Designing an antibody Fv against an ASCH/PUA domain

How does an antibody grip a surface made of strands and loops, where charged side chains, small hydrophobic patches and exposed backbone lie side by side? Each polar group that gets buried gives up water and needs a partner in return. That is the problem posed by this site on an ASCH/PUA domain-containing protein from Bacillales.

The target sequence is MSNQKHELKILPEYFQAVWDRTKTFEIRKNDRSFSVGDTLVLKEWTASEGYTGSAIVLNVTYLFDDLAFLKEGYVILGLSDYISREGLGDEN

The starting Fv is VH: QVQLKESGPGLVAPSQSLSITCTVSGFSLTSYKVHWVRQPPGKGLEWLGVIWLRGKKYYNSALMSRLSINRDNSKSQVFLKLNSLQTDDTAIYYCARGSGDVPIFFAYWGQGTLVTVSA VL: DIQMTQSPASLSASVGETVTITCRASENIRQNLAWYQHKQGKSPQLLVYNAVWLAEGVPSRFSGSGSGTQFSLKINSLQPEDFGSYYCQHSEDGTTTFGGGTKLEIK

Co-folded model of the target and the binder:
């Protein structure tokens, strides 16, 4: 099993959904050679202001790459529950 | 190469203010949080506070009435100020940063600077 | 506020022995915990993050374990360079807490 670590940008809407566990997957261009067991560091980011400093760390639990259903070069990554995370959203 | 270096006054009298500068290189302060940590002689590590990428600050609640953190992004400097010094503020003061794959924990540390608070 | 209780406060051991240092969190922190080594005259060094993962360059004789509220740092086959102080750390929502530390001395 691979255990590579990948830093990925994620927009605030999707970051919050992963944080809340309403989104348990990511769709990504497979430019990183993702594998089950890899670690994702999802770093909240916007095009206008860059990184916010918030992050979620979790594992890839499943990889789906069937071209019958996906645009060439893309994969769906199933996500574990978070291992660790840090954000500002709960500070109010 | 990521580096952090603390610069402080060495010796300061009680009731006065402490100012320490953390000068960073190899990264932008707009891309990483910078934390402050101290260690009093014979005691453990004590977290003081943090300044986030966009300037938001959090402080140790026990010290927040006396503590402020500021920065100058163009000079790559983070500043720690601690007012109304007491002798138990004597400590080695460190600044620290996470890394890309260890964003929550402190992968990089400065060498530390000793500040002694004594009459 | 989450409190980190570290034990023992001090520990004497011989080179070649195996030691275990523990850290307990006052509430469930999952794996949001790190371990540091701090030798006199040097900066702290990250050993273990996310409770169980070795930091880059750390010898494999170090291992972390635990989740939730109970955590351990194990050092197999102690070497002379392993003597010093060890700290656990929890960080969440902009704040950070260290354990009280463990001083590891040569017997």
């Amino acid at each position: 099993m691979s255990n590579q670590k990948h830093e990925l940008k994620i927009l605030p809407e999707y970051f919050q959904a992963v944080w809340d566990r309403t989104k348990t997957f990511e769709i990504r261009k497979n430019d990183r050679s993702f594998s089950v067991g890899d670690t994702l560091v999802l770093k909240e980011w916007t095009a206008s202001e860059g990184y916010t400093g918030s992050a979620i760390v979790l594992n890839v639990t499943y990889l789906f790459d069937d071209l019958a259903f996906l645009k060439e070069g893309y994969v769906i990554l199933g996500l574990s529950d978070y291992i660790s995370r840090e954000g500002l959203g709960d500070e109010n | 190469q990521v580096q952090l270096k603390e610069s402080g006054p060495g010796l300061v009298a009680p009731s006065q203010s402490l100012s320490i500068t953390c000068t960073v290189s190899g990264f932008s302060l707009t891309s990483y949080k910078v934390h402050w940590v101290r260690q009093p002689p014979g005691k453990g590590l004590e977290w003081l506070g943090v300044i986030w990428l966009r300037g938001k600050k959090y402080y140790n609640s026990a010290l927040m009435s006396r503590l402020s953190i500021n920065r100058d992004n163009s000079k790559s400097q983070v500043f720690l100020k601690l007012n109304s010094l007491q002798t138990d503020d004597t400590a080695i003061y460190y600044c620290a940063r996470g890394s890309g794959d260890v964003p929550i924990f402190f992968a990089y540390w400065g060498q530390g600077t000793l500040v002694t608070v004594s009459a | 506020d989450i409190q980190m209780t570290q034990s023992p406060a001090s520990l004497s051991a011989s080179v070649g022995e195996t030691v275990t240092i523990t850290c307990r969190a006052s509430e469930n922190i999952r794996q949001n915990l790190a371990w540091y080594q701090h030798k006199q005259g040097k900066s702290p060094q990250l050993l273990v993050y996310n409770a169980v993962w070795l930091a880059e360059g750390v010898p494999s004789r170090f291992s972390g374990s635990g989740s939730g509220t109970q955590f351990s740092l194990k050092i197999n086959s102690l070497q002379p360079e392993d003597f010093g102080s060890y700290y656990c750390q929890h960080s969440e929502d902009g704040t950070t807490t260290f354990g009280g530390g463990t001083k590891l001395e040569i017997k």

Every structure and binding outcome here is a computer prediction, and none has been measured. Numbering runs sequentially along each chain rather than by an antibody scheme. Antibody residues are marked heavy or light, and all others belong to the target. Each step edits the reference, the best design so far.

Do heavy R54→K and light Y49→D improve binding? No, they are predicted to be roughly neutral, and the starting design remains the reference. In CDR-H2, heavy R54 forms a salt bridge with target E49, rests against T52, and hydrogen-bonds to T46 and the backbone of G50 and Y51. Lysine keeps only the interaction with E49. In the framework, light Y49 lies against target K5 and hydrogen-bonds to it, while aspartate hardly reaches it. The contacts do not explain why these losses cost so little.

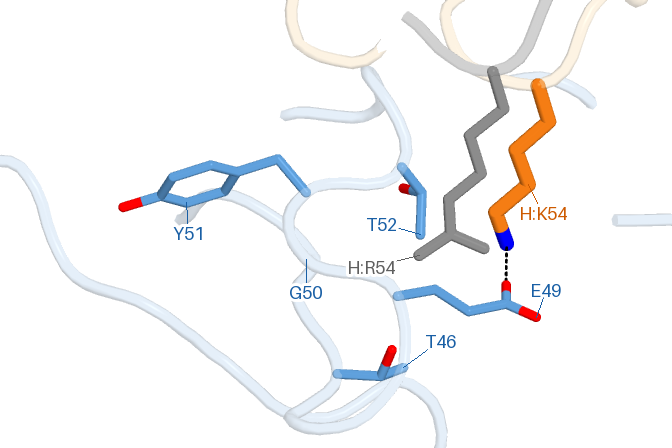
Heavy R54→K beside target T46 and E49 to T52, with the old side chain gray, the new one orange and the target residues blue. In every panel, a dashed line is a polar contact in that particular model; some don't hold up in repeat predictions, and the text doesn't count them.

Would heavy L53→N with heavy I104→F hurt binding? No, the pair is predicted to help, and it becomes the reference. In CDR-H2, leucine simply leans on target Y51, T52 and G53, whereas the asparagine amide hydrogen-bonds to the backbone of Y51 and T52. In CDR-H3, phenylalanine keeps isoleucine's contacts with S84, R85 and E86 and extends to the hydrophobic A55 and V57. Both changes look chemically apt, but this step cannot divide the credit.

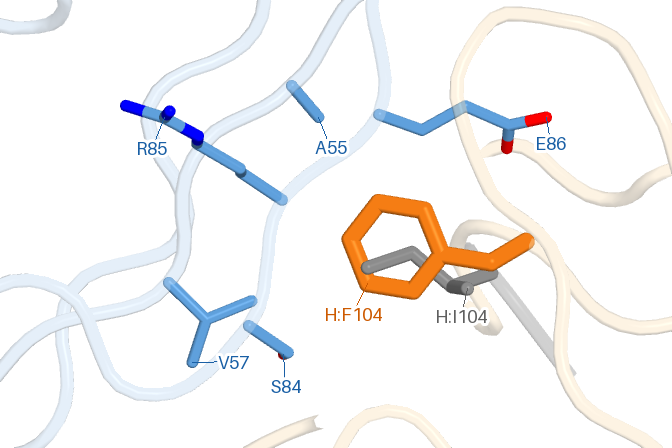
Heavy I104→F with target A55, V57, S84, R85 and E86.

How does heavy D101→G stack up against the reference? It comes out ahead in predicted binding and is carried forward. In the reference, this CDR-H3 aspartate only grazes target K5 and E7, and glycine is similarly loose beside E7 and K43. The gain may come from removing a negative charge near E7, or from letting the loop bend more freely.

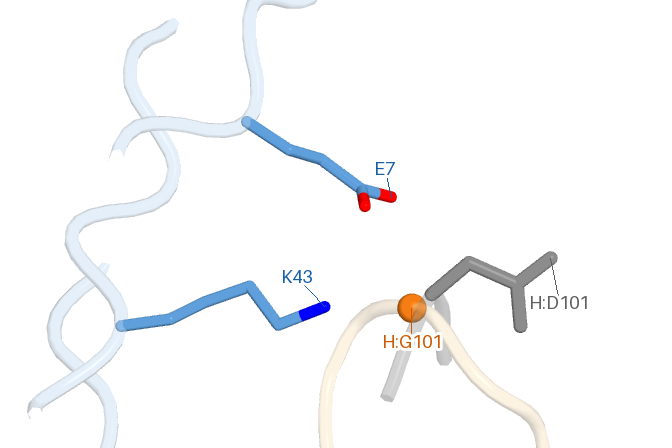
Heavy D101→G near target E7 and K43.

What should we expect from heavy F104→L with light Q31→M? Probably diminished binding, so the reference stands. The phenylalanine ring spans target V57 and S84 to E86, but leucine merely brushes E86. In CDR-L1, methionine preserves glutamine's contact with I83, including a hydrogen bond between the two backbones. Suspicion therefore falls on the leucine.

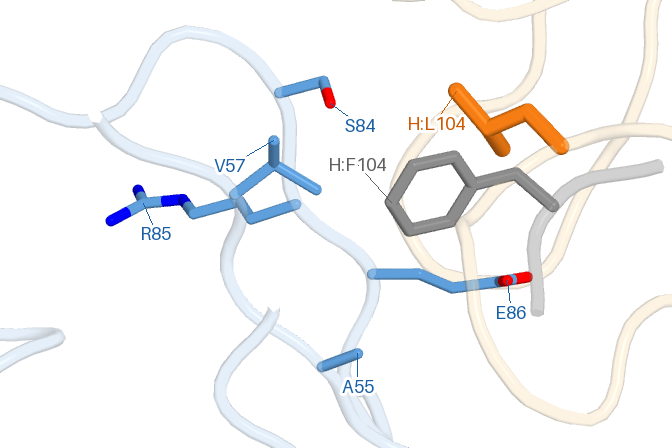
Heavy F104→L amid target A55, V57 and S84 to E86.

Does heavy F104→L improve binding on its own? No, predicted binding is worse, and phenylalanine stays. Leucine sits against target E86 but lets go of V57, S84 and R85. Hydrophobic character alone seems insufficient here: the position probably needs the breadth of a ring to reach across neighbouring strands.

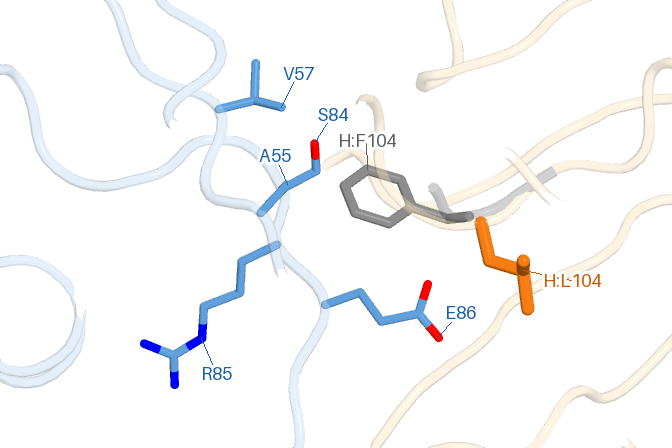
Heavy F104→L as a single edit, with target A55, V57 and S84 to E86.

Is there any harm in heavy G100→Y with heavy G101→L? Yes, modelled binding suffers, and both glycines stay. Tyrosine keeps the backbone hydrogen bond from heavy G100 to target K43 and adds a bond to E7. Leucine settles against K5 and E7, where glycine made little contact. More contact is thus no guarantee of a better design, perhaps because bulky residues strain this turn of CDR-H3 or shield target charges from water.

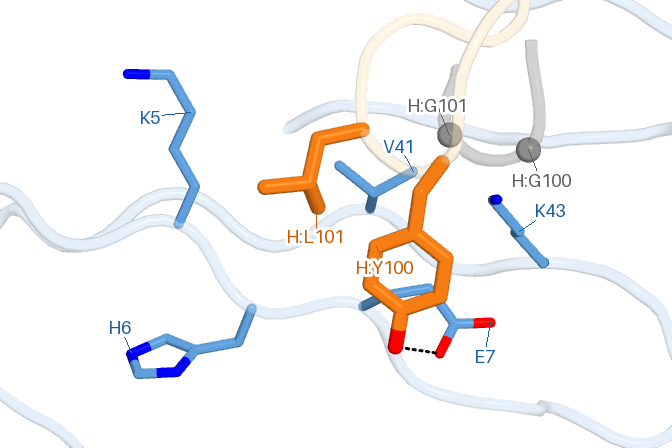
Heavy G100→Y and heavy G101→L with target K5, H6, E7, V41 and K43.

Where does light S91→R stand against the reference? It falls behind in the prediction and is dropped. This CDR-L3 serine scarcely meets target E86, and arginine makes a salt bridge to it, which looks attractive. But heavy K33 already pairs with E86, so a second large cation may crowd the site.

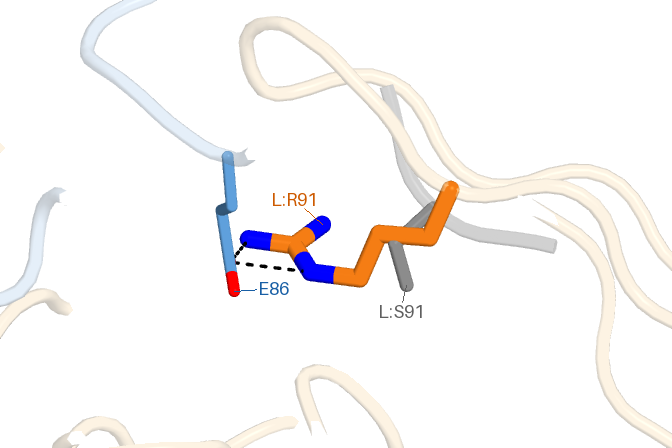
Light S91→R beside target E86.

What is the likely outcome of heavy K33→P with light S91→N? Predicted binding is greatly diminished, and neither edit is kept. In CDR-H1, heavy K33 both pairs with target E86 and hydrogen-bonds to the backbone of G53. Proline has no charge or hydrogen-bond donor and makes no lasting contact. Asparagine remains as marginal to E86 as serine was, so losing the lysine is the likelier cause.

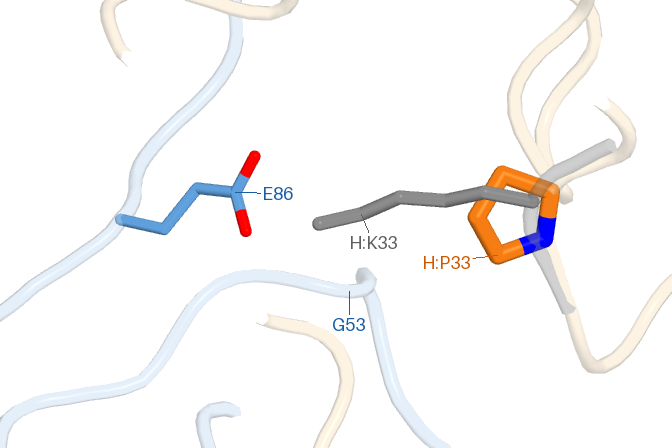
Heavy K33→P with target G53 and E86.

Does light N50→T strengthen binding? No, it is computed to be about neutral, and the reference is unchanged. The CDR-L2 asparagine hydrogen-bonds to target S84, while threonine only skims I83 and S84. That bond may be dispensable, or a new one from the heavy G101 backbone to target E7 may compensate.

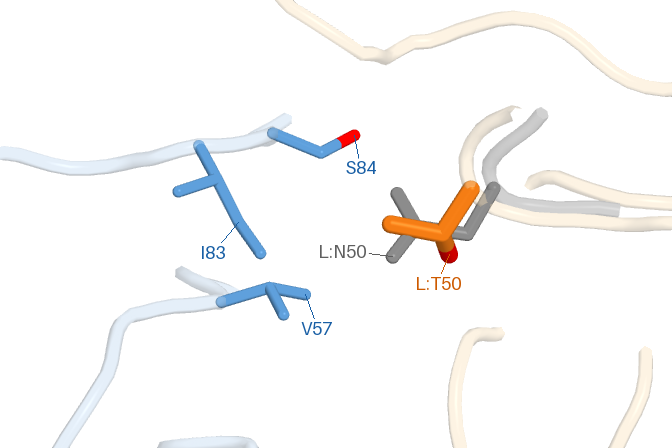
Light N50→T near target V57, I83 and S84.

Would binding suffer from heavy N53→Q with light R30→T? Yes, it is predicted to suffer badly, so both are set aside. Glutamine, one carbon longer than asparagine, still touches target Y51 but loses the hydrogen bond to its backbone. In CDR-L1, light R30 forms a salt bridge with D81 and bonds to the backbone of Y82, while the short, neutral threonine only rests on Y82. Polar anchors disappear in both chains, and either loss could matter.

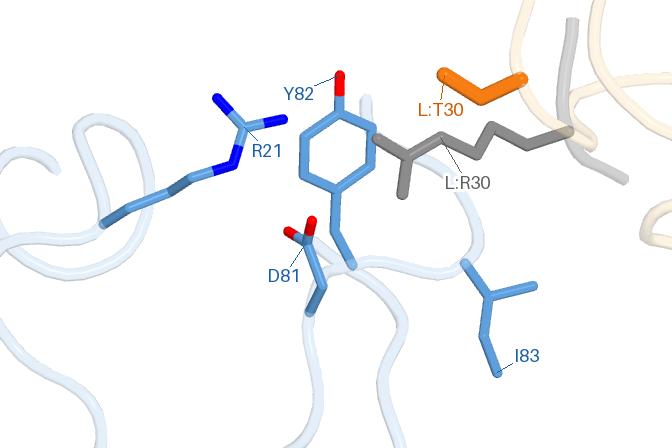
Light R30→T with target R21, D81, Y82 and I83.

How does heavy W52→R with light D93→K compare with the reference? It trails in modelled binding and is not adopted. The CDR-H2 tryptophan covers target G53, E86, G87 and L88, where the glycines let a flat ring approach closely. Arginine retains L88 and gains a hydrogen bond to S54 and a salt bridge to E86, but leaves the glycines. Light position 93 stays peripheral, near G87, with either charge. The lost aromatic face is a plausible cause, though it is not tested alone.

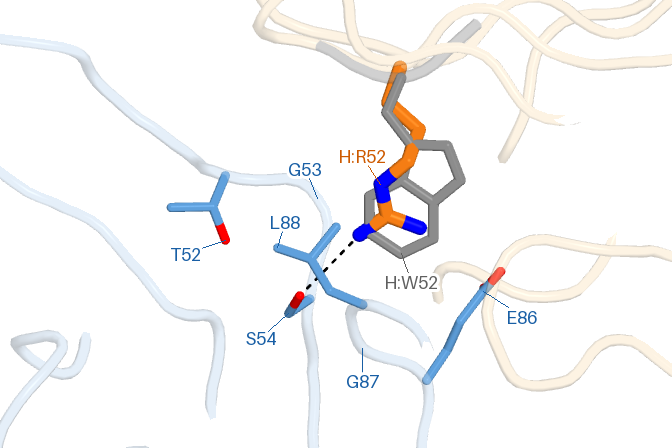
Heavy W52→R among target T52 to S54 and E86 to L88.

What is the expected effect of light N32→I? Probably much weaker binding, so asparagine stays. This CDR-L1 residue hydrogen-bonds to the backbone of target R85. Isoleucine is similar in size and lies against S84, but its side chain cannot make that bond. It may cover a polar backbone group while leaving it without a partner.

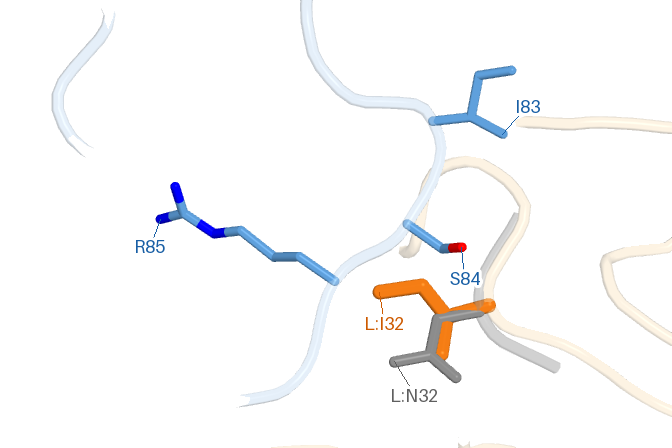
Light N32→I beside target I83, S84 and R85.

Do heavy G101→Y and light R30→Y improve binding? No, they worsen the prediction, and the reference holds. The heavy-chain tyrosine reaches target K5 and E7, as leucine did there. The light-chain tyrosine replaces an unfavourable approach between light R30 and target R21 with a hydrogen bond, but forfeits the D81 salt bridge and the bond to the Y82 backbone. Either the added bulk in CDR-H3 or the lost arginine could be responsible.

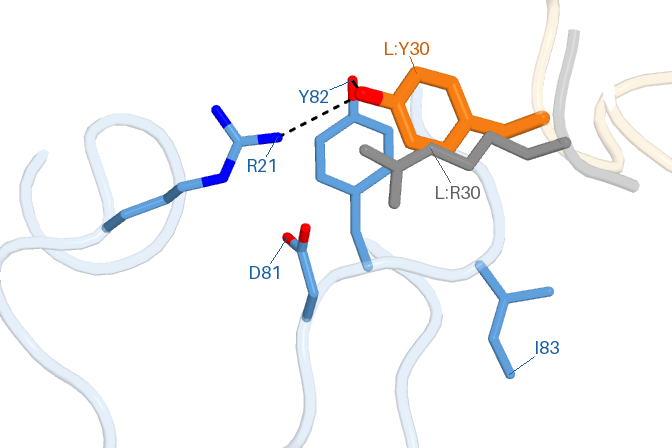
Light R30→Y with target R21, D81, Y82 and I83.

Does heavy K33→R hurt binding? No, it is predicted to help, and this variant becomes the reference. Arginine keeps both the salt bridge to target E86 and the hydrogen bond to the G53 backbone. Nearby, the backbone of light G94 gains a bond to E86. The broad guanidinium group, with its several donors, may serve two partners with better geometry than lysine can.

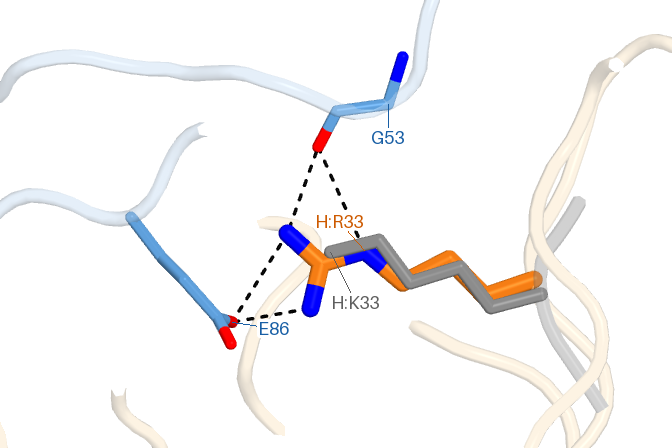
Heavy K33→R with target G53 and E86.

How does heavy P103→A measure up to the reference? It lands far behind in predicted binding and is discarded. The CDR-H3 proline sits on target A55, whereas alanine makes only glancing contact with A55 and E86. CDR-H2 loosens too, as heavy N53 and heavy R54 lose hydrogen bonds to target Y51 and T46, respectively. Proline's rigid ring may hold a loop shape on which the wider interface depends.

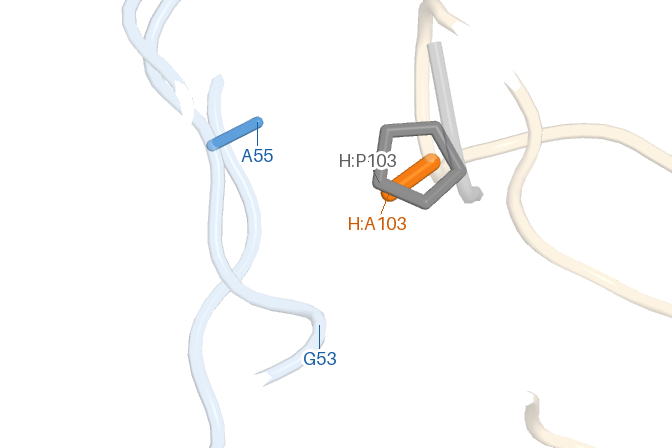
Heavy P103→A near target G53 and A55.

What should come of heavy R33→Q with heavy P103→N? Probably a large loss of binding, so the reference is retained. The variant cannot be placed reliably on the target, which leaves its contacts unknown. Chemically, glutamine lacks the charge that pairs with target E86, and asparagine lacks the rigid, nonpolar ring that rests on A55.

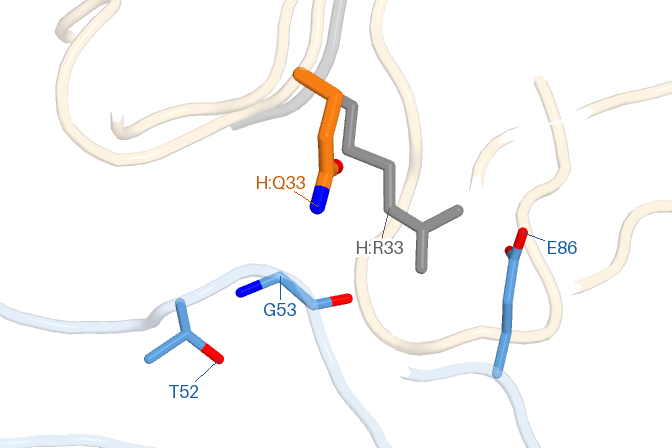
Heavy R33→Q, laid onto the earlier design's pose, with target T52, G53 and E86.

Do heavy F104→H and light R30→M make binding better? No, it is predicted to be far worse, and neither is kept. Again there is no trustworthy model of the complex, so we can reason only from what is removed. Histidine puts a smaller, more polar ring where phenylalanine meets target A55 and S84 to E86, and methionine cannot replace arginine's salt bridge to D81.

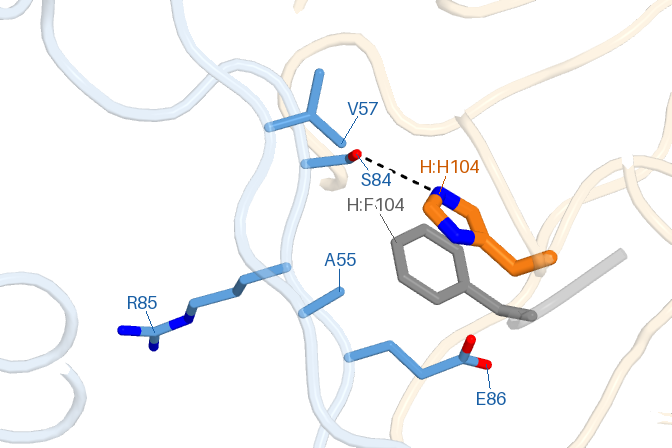
Heavy F104→H with target A55, V57, S84, R85 and E86.

The best design overall carries heavy K33→R, heavy L53→N, heavy D101→G and heavy I104→F, with the light chain unchanged. It is predicted to bind far better than the start, and its interface is modelled with confidence.

Its sequence is VH: QVQLKESGPGLVAPSQSLSITCTVSGFSLTSYRVHWVRQPPGKGLEWLGVIWNRGKKYYNSALMSRLSINRDNSKSQVFLKLNSLQTDDTAIYYCARGSGGVPFFFAYWGQGTLVTVSA VL: DIQMTQSPASLSASVGETVTITCRASENIRQNLAWYQHKQGKSPQLLVYNAVWLAEGVPSRFSGSGSGTQFSLKINSLQPEDFGSYYCQHSEDGTTTFGGGTKLEIK

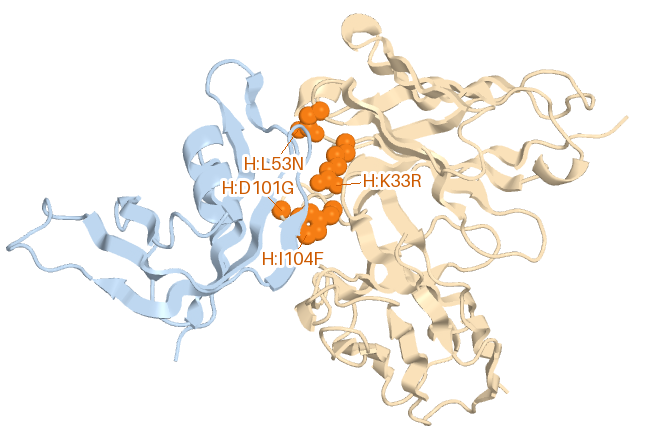
The whole final complex, with the target pale blue, the binder pale orange and the side chains that differ from the start as orange spheres.

So what does this target want from a binder? The clearest lessons come from single edits. The predictions favor arginine at heavy 33, linking target E86 to the G53 backbone, and asparagine at light 32, bonding to the R85 backbone. In CDR-H3 they favor glycine at heavy 101 near E7, proline at heavy 103 on A55, and phenylalanine at heavy 104 reaching from A55 to the strand that carries S84 to E86.

Paired edits suggest, less firmly, keeping a flat tryptophan at heavy 52 over the target's glycines, a short amide at heavy 53 for the Y51 backbone, glycine at heavy 100, and arginine at light 30 for D81. Heavy 54, light 49 and light 50 appear more tolerant. The predictions argue against adding bulk at heavy 100 and 101, bringing another cation to E86 from light 91, giving up the CDR-H3 rings, or replacing the hydrogen bond at light 32 with purely hydrophobic contact.